# Editing a minibinder against a putative low-complexity protein from Cyanophyceae

Target sequence (possibly one domain of the protein): MKATLLKIAALSITLLSATPAFAQNPTHINQLIETNLCAACNLAGADLSGTHLIGADLRNADLSGANLQDVNLEGADLTGANLQGANLQGAYINSATLTRTNLEGVNLTDANLSFADLTDANLSAANLSNINLVGANLQDAVIPKEMLGLAQ

Starting binder sequence: DEEEEEEEEILEFMKEEIESLKEQYEEYKESGGLGPDRLRHFINRTEKLIKAFERILKTKKFSEEFEEEIEKLIKELKEFLEELEEELEEAEQ

Structure prediction before any mutation:
């Protein structure tokens, strides 16, 4: 049990240091773009940069390693979604719901998360440079050490 | 005063969020894209924004003027929410 947990943790660290190459699911990408409704979809590794996904339903979606640079996810529901290692640089995520979202190793440089709900979100190893967190709810979120030091 | 400047900045962000929400709604309305699923999304977004604004009032004590302004914005959102709910009800008939 302990050795298995250490191996899983080591694998997670290795995956965070590389951009995972996942096969895109074009059916789910089309569904998201056409309907804005893609709960539990497989969007791993998808290139969604610059897209307008305002108010999208992405609950429990797999967005690991996705390119979401400059995406507009304002007001989106990402409850329970997996965004591990995704690129959200410059993204608009204001007023989004990110409750219990996996944001481990995510790039949130220059992102707007004002008024976002990050309750129980995992932001470990995330890059939060120049992030806007005005009004955000970080209750029980796991946050990077750099952010803790800045708060002191 | 740094506290008054902080309150004004937060209030401006709140007003911008409401404006953005309503502008996006009008865009879908104008394009004919307001089916029941889209209306449910706007309802959900409006409800979550109301919760976020209510949460700010709980995080620390603000000036009475600031708190009154937030309450007005929450009321505006609740009125918008009622409008959305009426539209959804009509669309599902």
């Amino acid at each position: 049990m302990k050795a298995t947990l250490l191996k899983i943790a080591a694998l997670s660290i290795t995956l965070l240091s590389a951009t995972p190459a996942f096969a895109q699911n074009p059916t789910h990408i089309n569904q998201l773009i056409e309907t804005n409704l893609c709960a539990a979809c497989n969007l791993a590794g998808a290139d969604l940069s610059g897209t307008h996904l305002i108010g999208a339903d992405l609950r429990n979606a797999d967005l690991s390693g996705a390119n979401l640079q400059d995406v507009n996810l304002e007001g989106a529901d990402l409850t329970g979604a997996n965004l591990q290692g995704a690129n959200l640089q410059g993204a608009y995520i204001n007023s989004a719901t990110l409750t219990r979202t996996n944001l481990e190793g995510v790039n949130l440089t220059d992102a707007n998360l004002s008024f976002a709900d990050l309750t129980d979100a995992n932001l470990s190893a995330a890059n939060l440079s120049n992030i806007n967190l005005v009004g955000a709810n970080l209750q029980d979120a796991v946050i990077p050490k750099e952010m803790l030091g800045l708060a002191q | 005063d740094e506290e008054e400047e902080e309150e004004e900045e937060i209030l401006e962000f709140m007003k911008e969020e409401i404006e953005s929400l309503k502008e996006q709604y009008e865009e879908y309305k104008e394009s004919g894209g307001l089916g029941p699923d889209r209306l449910r999304h706007f309802i959900n977004r409006t409800e979550k924004l109301i919760k976020a604004f209510e949460r700010i009032l709980k995080t620390k004590k603000f000036s009475e003027e600031f708190e009154e302004e937030i309450e007005k914005l929450i009321k505006e959102l609740k009125e918008f929410l009622e409008e959305l709910e009426e539209e959804l009800e009509e669309a599902e008939q």

The complexes were modeled, so every structure and binding outcome here is a prediction rather than a measurement.

## F13P

Predicted affinity rose with F13P, in the binder's first helix. Phenylalanine had packed against target F115 and V134, whereas proline kept only the F115 contact. Its compact ring may have fitted this hydrophobic patch better, though the contacts alone did not explain the gain. This variant became the baseline, the design on which the next edit was made.

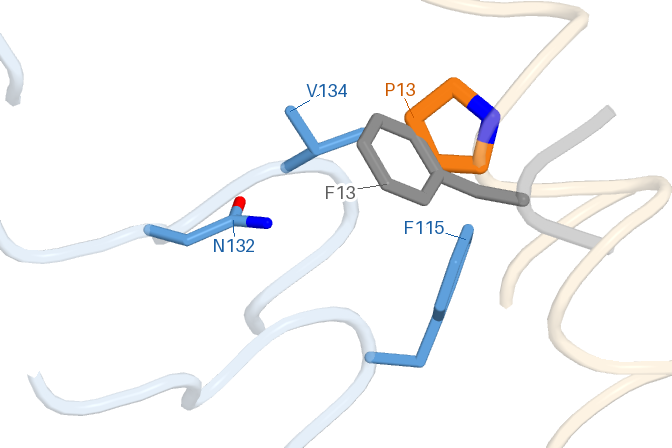
F13P near target F115, N132 and V134, with the old side chain gray, the new one orange and target residues blue. These views use one predicted model apiece and draw its polar contacts as dashes; the text counts only contacts that most of the models share.

## D37V

D37V, in the binder's second helix, left predicted affinity about level. Aspartate had only grazed target L37, and valine packed against it. That hydrophobic pairing brought no clear benefit, so the baseline kept D37.

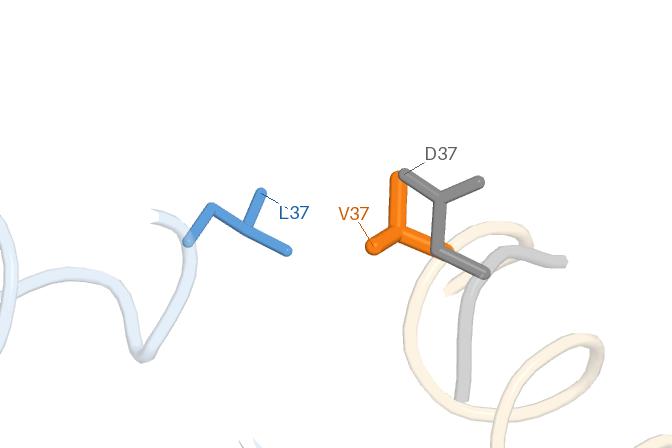
D37V beside target L37.

## P13K and R38T

Together, P13K and R38T came out behind in the prediction and were dropped. Binder P13 had rested on target F115, while R38 had brushed target N36 and G55. The variant had no reliable docked position. A charged lysine may have suited the hydrophobic patch poorly, but the two edits could not be judged separately.

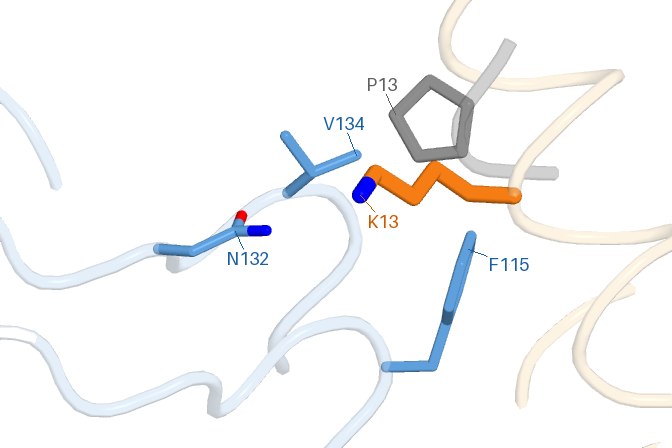
P13K near target F115, N132 and V134.

## Q24H

With Q24H, in the first helix, predicted affinity was higher. Glutamine had packed on target I54 and hydrogen-bonded to target E74; histidine kept only the packing. Elsewhere, binder Y28 gained a hydrogen bond to target N36. That bond or a better fit against I54 may have helped, and H24 joined the baseline.

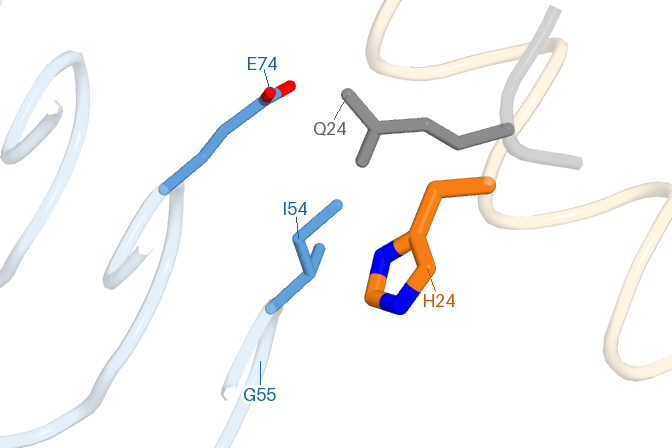
Q24H near target I54, G55 and E74.

## E17H

Predicted affinity fell with E17H, also in the first helix. Glutamate had hydrogen-bonded to target N94 and S95 and packed on F115, despite lying near the like-charged target E74. Histidine kept N94 and F115 but bonded to S114 instead of S95. The binder shifted, rearranging the second helix's contacts and losing Y28's bond to target N36. Glutamate's fit apparently outweighed any repulsion, and E17 stayed.

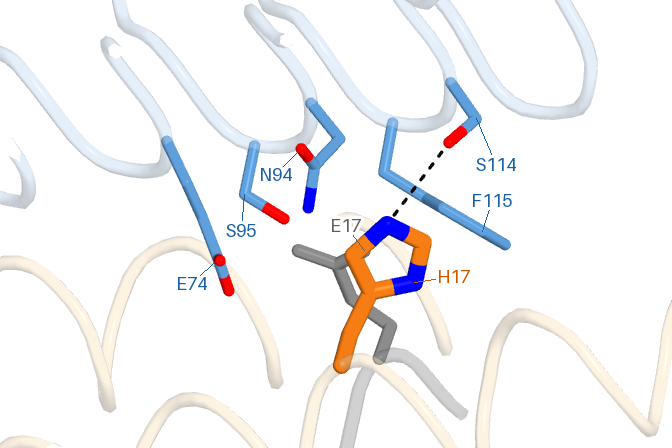
E17H among target E74, N94, S95, S114 and F115.

## E64P

E64P made little difference to predicted affinity and was not kept. Neither residue at this third-helix position held a steady contact with the target. Hydrogen bonds from binder Y28 to target N36 and from binder H41 to the target G75 backbone disappeared, suggesting that neither was essential.

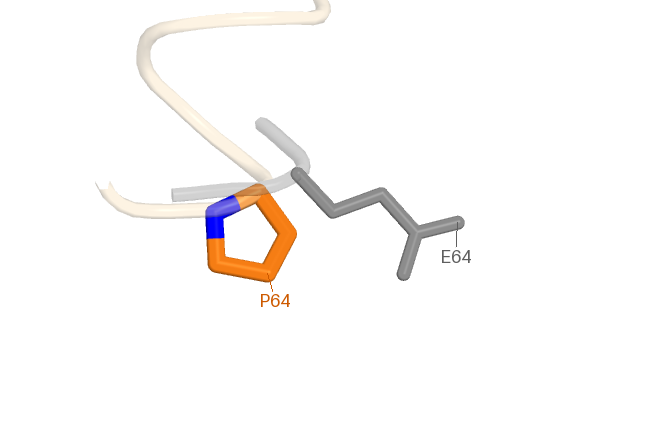
E64P, with no target residue close enough to draw.

## E9N

The prediction put E9N roughly even with the baseline. Neither glutamate nor asparagine at this first-helix position engaged the target steadily, which probably explained why removing the charge mattered little. E9 remained.

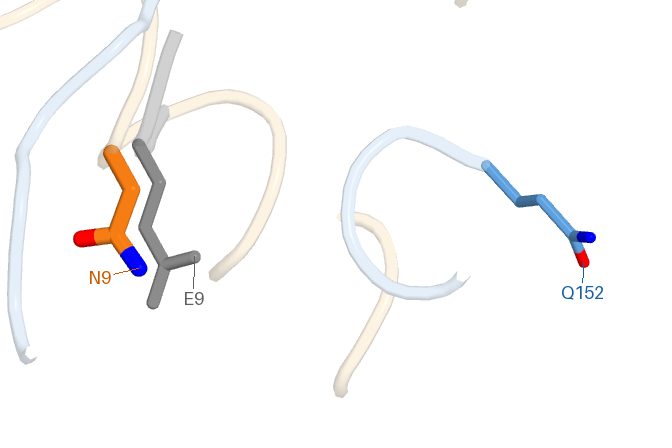
E9N with target Q152.

## H41G

H41G, in the second helix, came out far ahead in the prediction. Histidine had packed on target G55 and G75 and hydrogen-bonded to the G75 backbone. Glycine only skimmed target N36, I54 and G55, and the binder settled into a new position.

Binder P13 now packed on target V134, binder D37 packed on target T35, and binder R38 bonded to the target I33 backbone. Hydrogen bonds from binder E17, S20 and Y28 to target S95, E74 and N36, respectively, were lost. Target glycines leave their backbone exposed to close approach, and the bulky histidine may have held the helix away from it. G41 was carried forward.

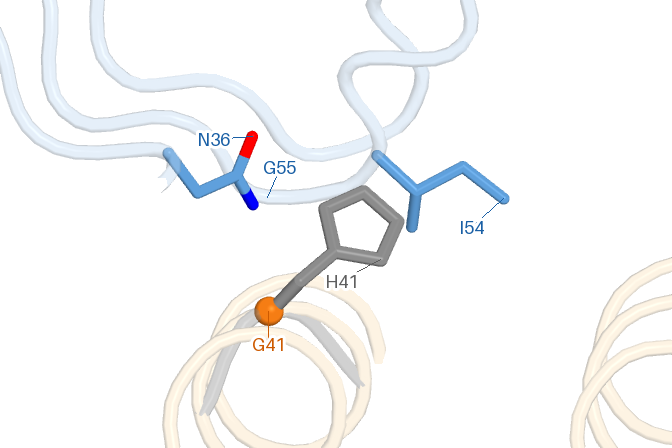
H41G near target N36, I54 and G55, with the old binder laid onto the new pose.

## D37V with G41 in place

On this baseline, D37V raised predicted affinity and was adopted. Position 37 now faced target T35, and both aspartate and valine packed against it. Valine probably suited the threonine's methyl group and avoided the cost of partly burying a charge. The same edit had been neutral beside target L37, so its value seemed to depend on how the binder sat.

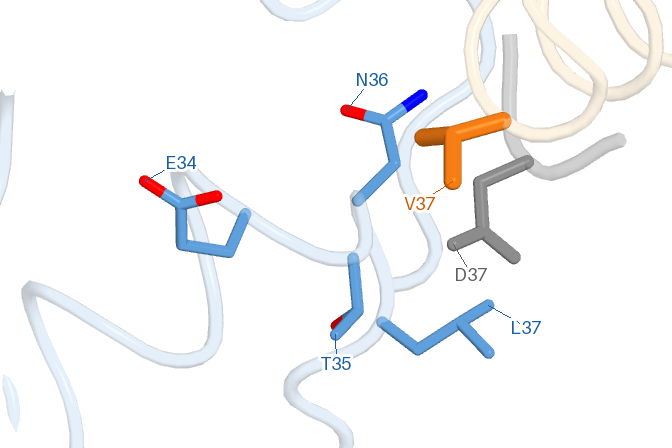
D37V near target E34, T35, N36 and L37.

## N44A

Predicted affinity barely moved with N44A, in the second helix. Asparagine had packed on target G55 and hydrogen-bonded to its backbone; alanine kept just the packing. Binder R38 also lost its bond to target I33. These bonds appeared to add little overall, and the baseline retained N44.

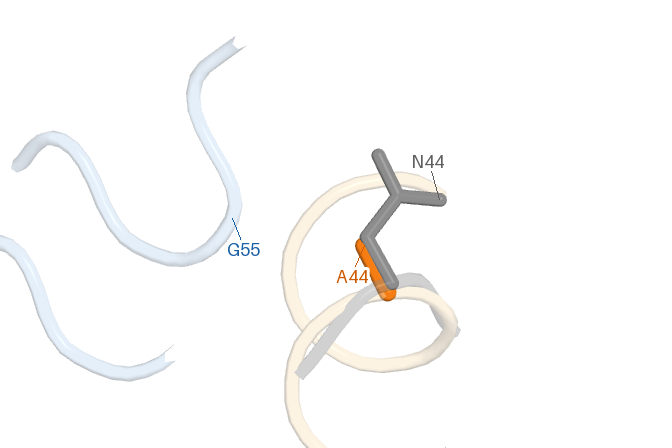
N44A beside target G55.

## H24K

H24K neither gained nor lost appreciable ground in the prediction. In the current baseline, histidine hydrogen-bonded to target E74. Lysine packed on target I54 instead, forming no salt bridge with E74 despite its positive charge. One contact may have offset the other, and H24 stayed.

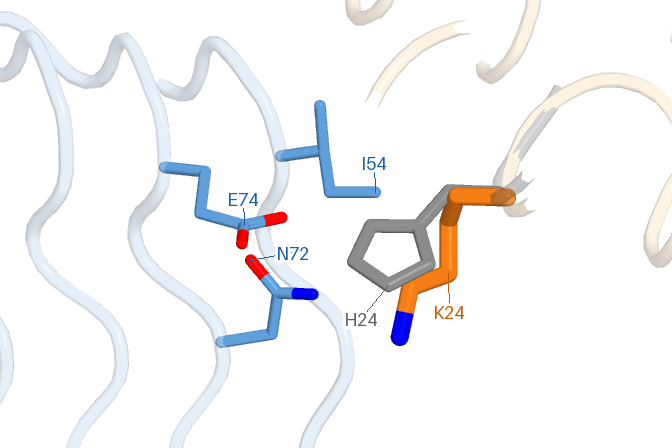
H24K near target I54, N72 and E74.

## F53L and R55E

Predicted affinity dropped sharply when F53L and R55E were combined in the second helix. Binder F53 had packed on target F115, and R55 on target N137; the edited binder could not be placed with confidence. Losing an aromatic partner for F115, reversing the charge at 55, or both could have been responsible. Both edits were discarded.

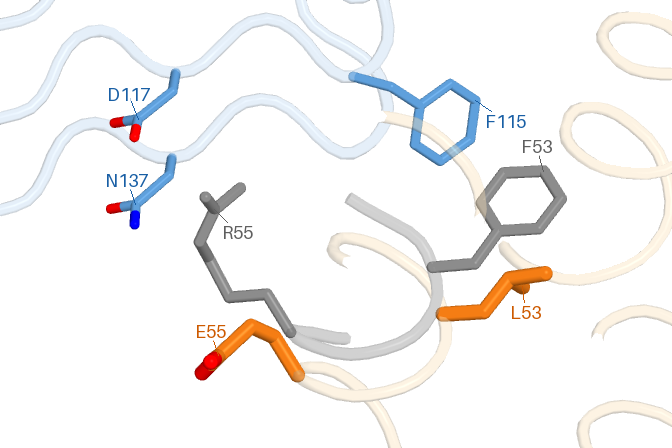
F53L and R55E near target F115, D117 and N137.

## E65K

E65K left predicted affinity essentially unchanged and was set aside. This third-helix position made no lasting target contact with either side chain, so the reversed charge presumably had little to act on.

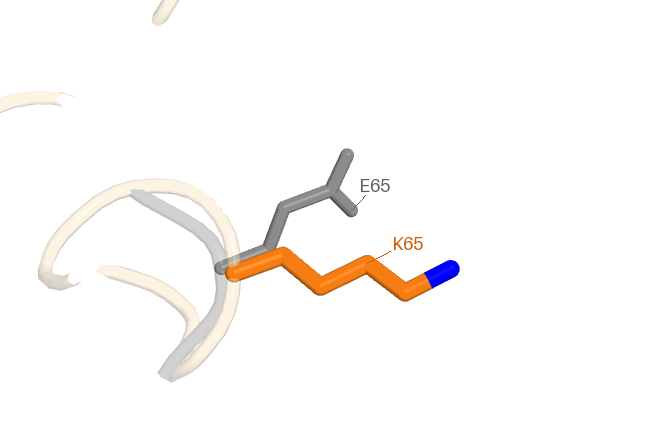
E65K, with no target residue near enough to be shown.

## M14W

Predicted affinity was much lower with M14W, in the first helix. Methionine had packed against target F115, but with tryptophan no dependable binding arrangement emerged. The large, rigid ring probably could not fit where the flexible methionine had. The baseline kept M14.

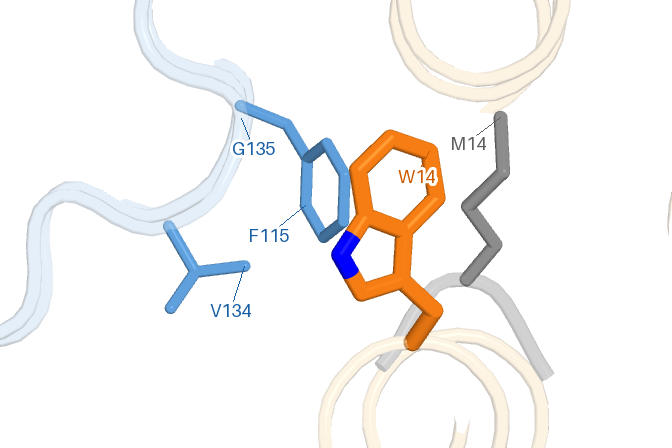
M14W near target F115, V134 and G135.

## R45E and K48E

The second-helix pair R45E and K48E lowered predicted affinity. Binder R45 had packed on target I54, E74 and G75 and formed a salt bridge with E74. Glutamate kept the packing but set a negative charge beside E74. At binder position 48, glutamate retained the contact with target G75 and the hydrogen bond to T97, but traded A76 and D77 for S95. Binder R38 lost its bond to target I33.

Repulsion from this acidic stretch of the target was a plausible cause, though neither edit was tested alone. Neither was kept.

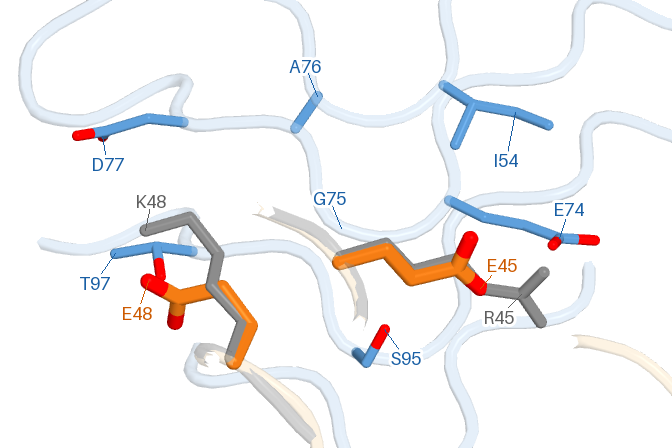
R45E and K48E near target I54, E74, G75, D77, S95 and T97.

## I10L and R45W

The variant carrying I10L and R45W came out ahead in the prediction and became the baseline. In the first helix, I10 had grazed target G135, and leucine lightly touched both V134 and G135. Tryptophan at 45 preserved the packing on target I54, E74 and G75 and replaced the salt bridge with a hydrogen bond to target S95.

Binder E17 regained its bond to S95, while binder H24, R38 and K48 lost theirs to target E74, I33 and T97, respectively. The broad indole ring may have covered this flat surface well, but the gain belonged to the pair. The salt bridge was evidently dispensable in this combination.

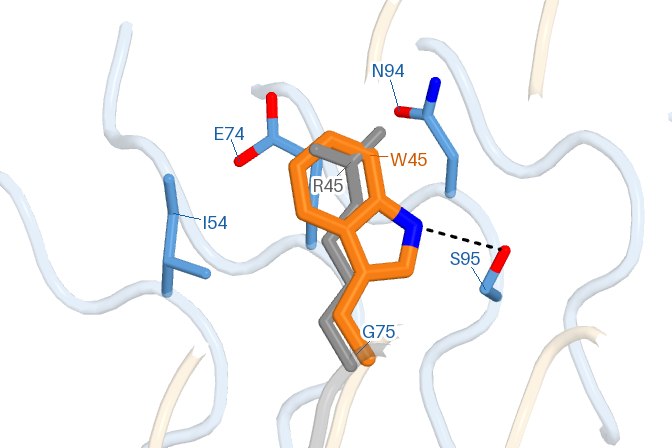
R45W near target I54, E74, G75, N94 and S95.

## The resulting design

The best design overall carried I10L, F13P, Q24H, D37V, H41G and R45W. Its predicted affinity was far higher than the starting binder's, and its interface was modeled with confidence.

Final binder sequence: DEEEEEEEELLEPMKEEIESLKEHYEEYKESGGLGPVRLRGFINWTEKLIKAFERILKTKKFSEEFEEEIEKLIKELKEFLEELEEELEEAEQ

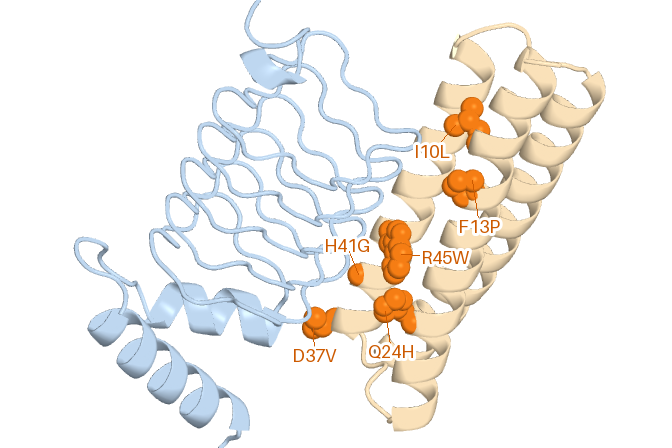
The whole final complex, with the target pale blue, the binder pale orange and side chains that differ from the start as orange spheres.

## What this target wants from a binder

The predictions favored a closely fitted hydrophobic cluster around target F115, supplied by binder P13, M14, L49, F53 and I56. Beside it, they preferred glutamate to histidine at binder position 17, bonding to target N94 and S95.

Over target I54, G55 and G75, they favored glycine at binder position 41, with H24, F42 and W45 packing around it; W45 was tested only alongside L10. Position 24 accepted histidine or lysine, and position 44 asparagine or alanine. Valine was preferred at 37 once it faced target T35.

The changes to avoid, by prediction, were tryptophan at binder position 14, paired glutamates at 45 and 48, and the combinations P13K with R38T and F53L with R55E. Edits at binder positions 9, 64 and 65, which lacked steady target contacts, offered little. Overall, the predictions seemed to reward shape fit more than preserving any particular hydrogen bond.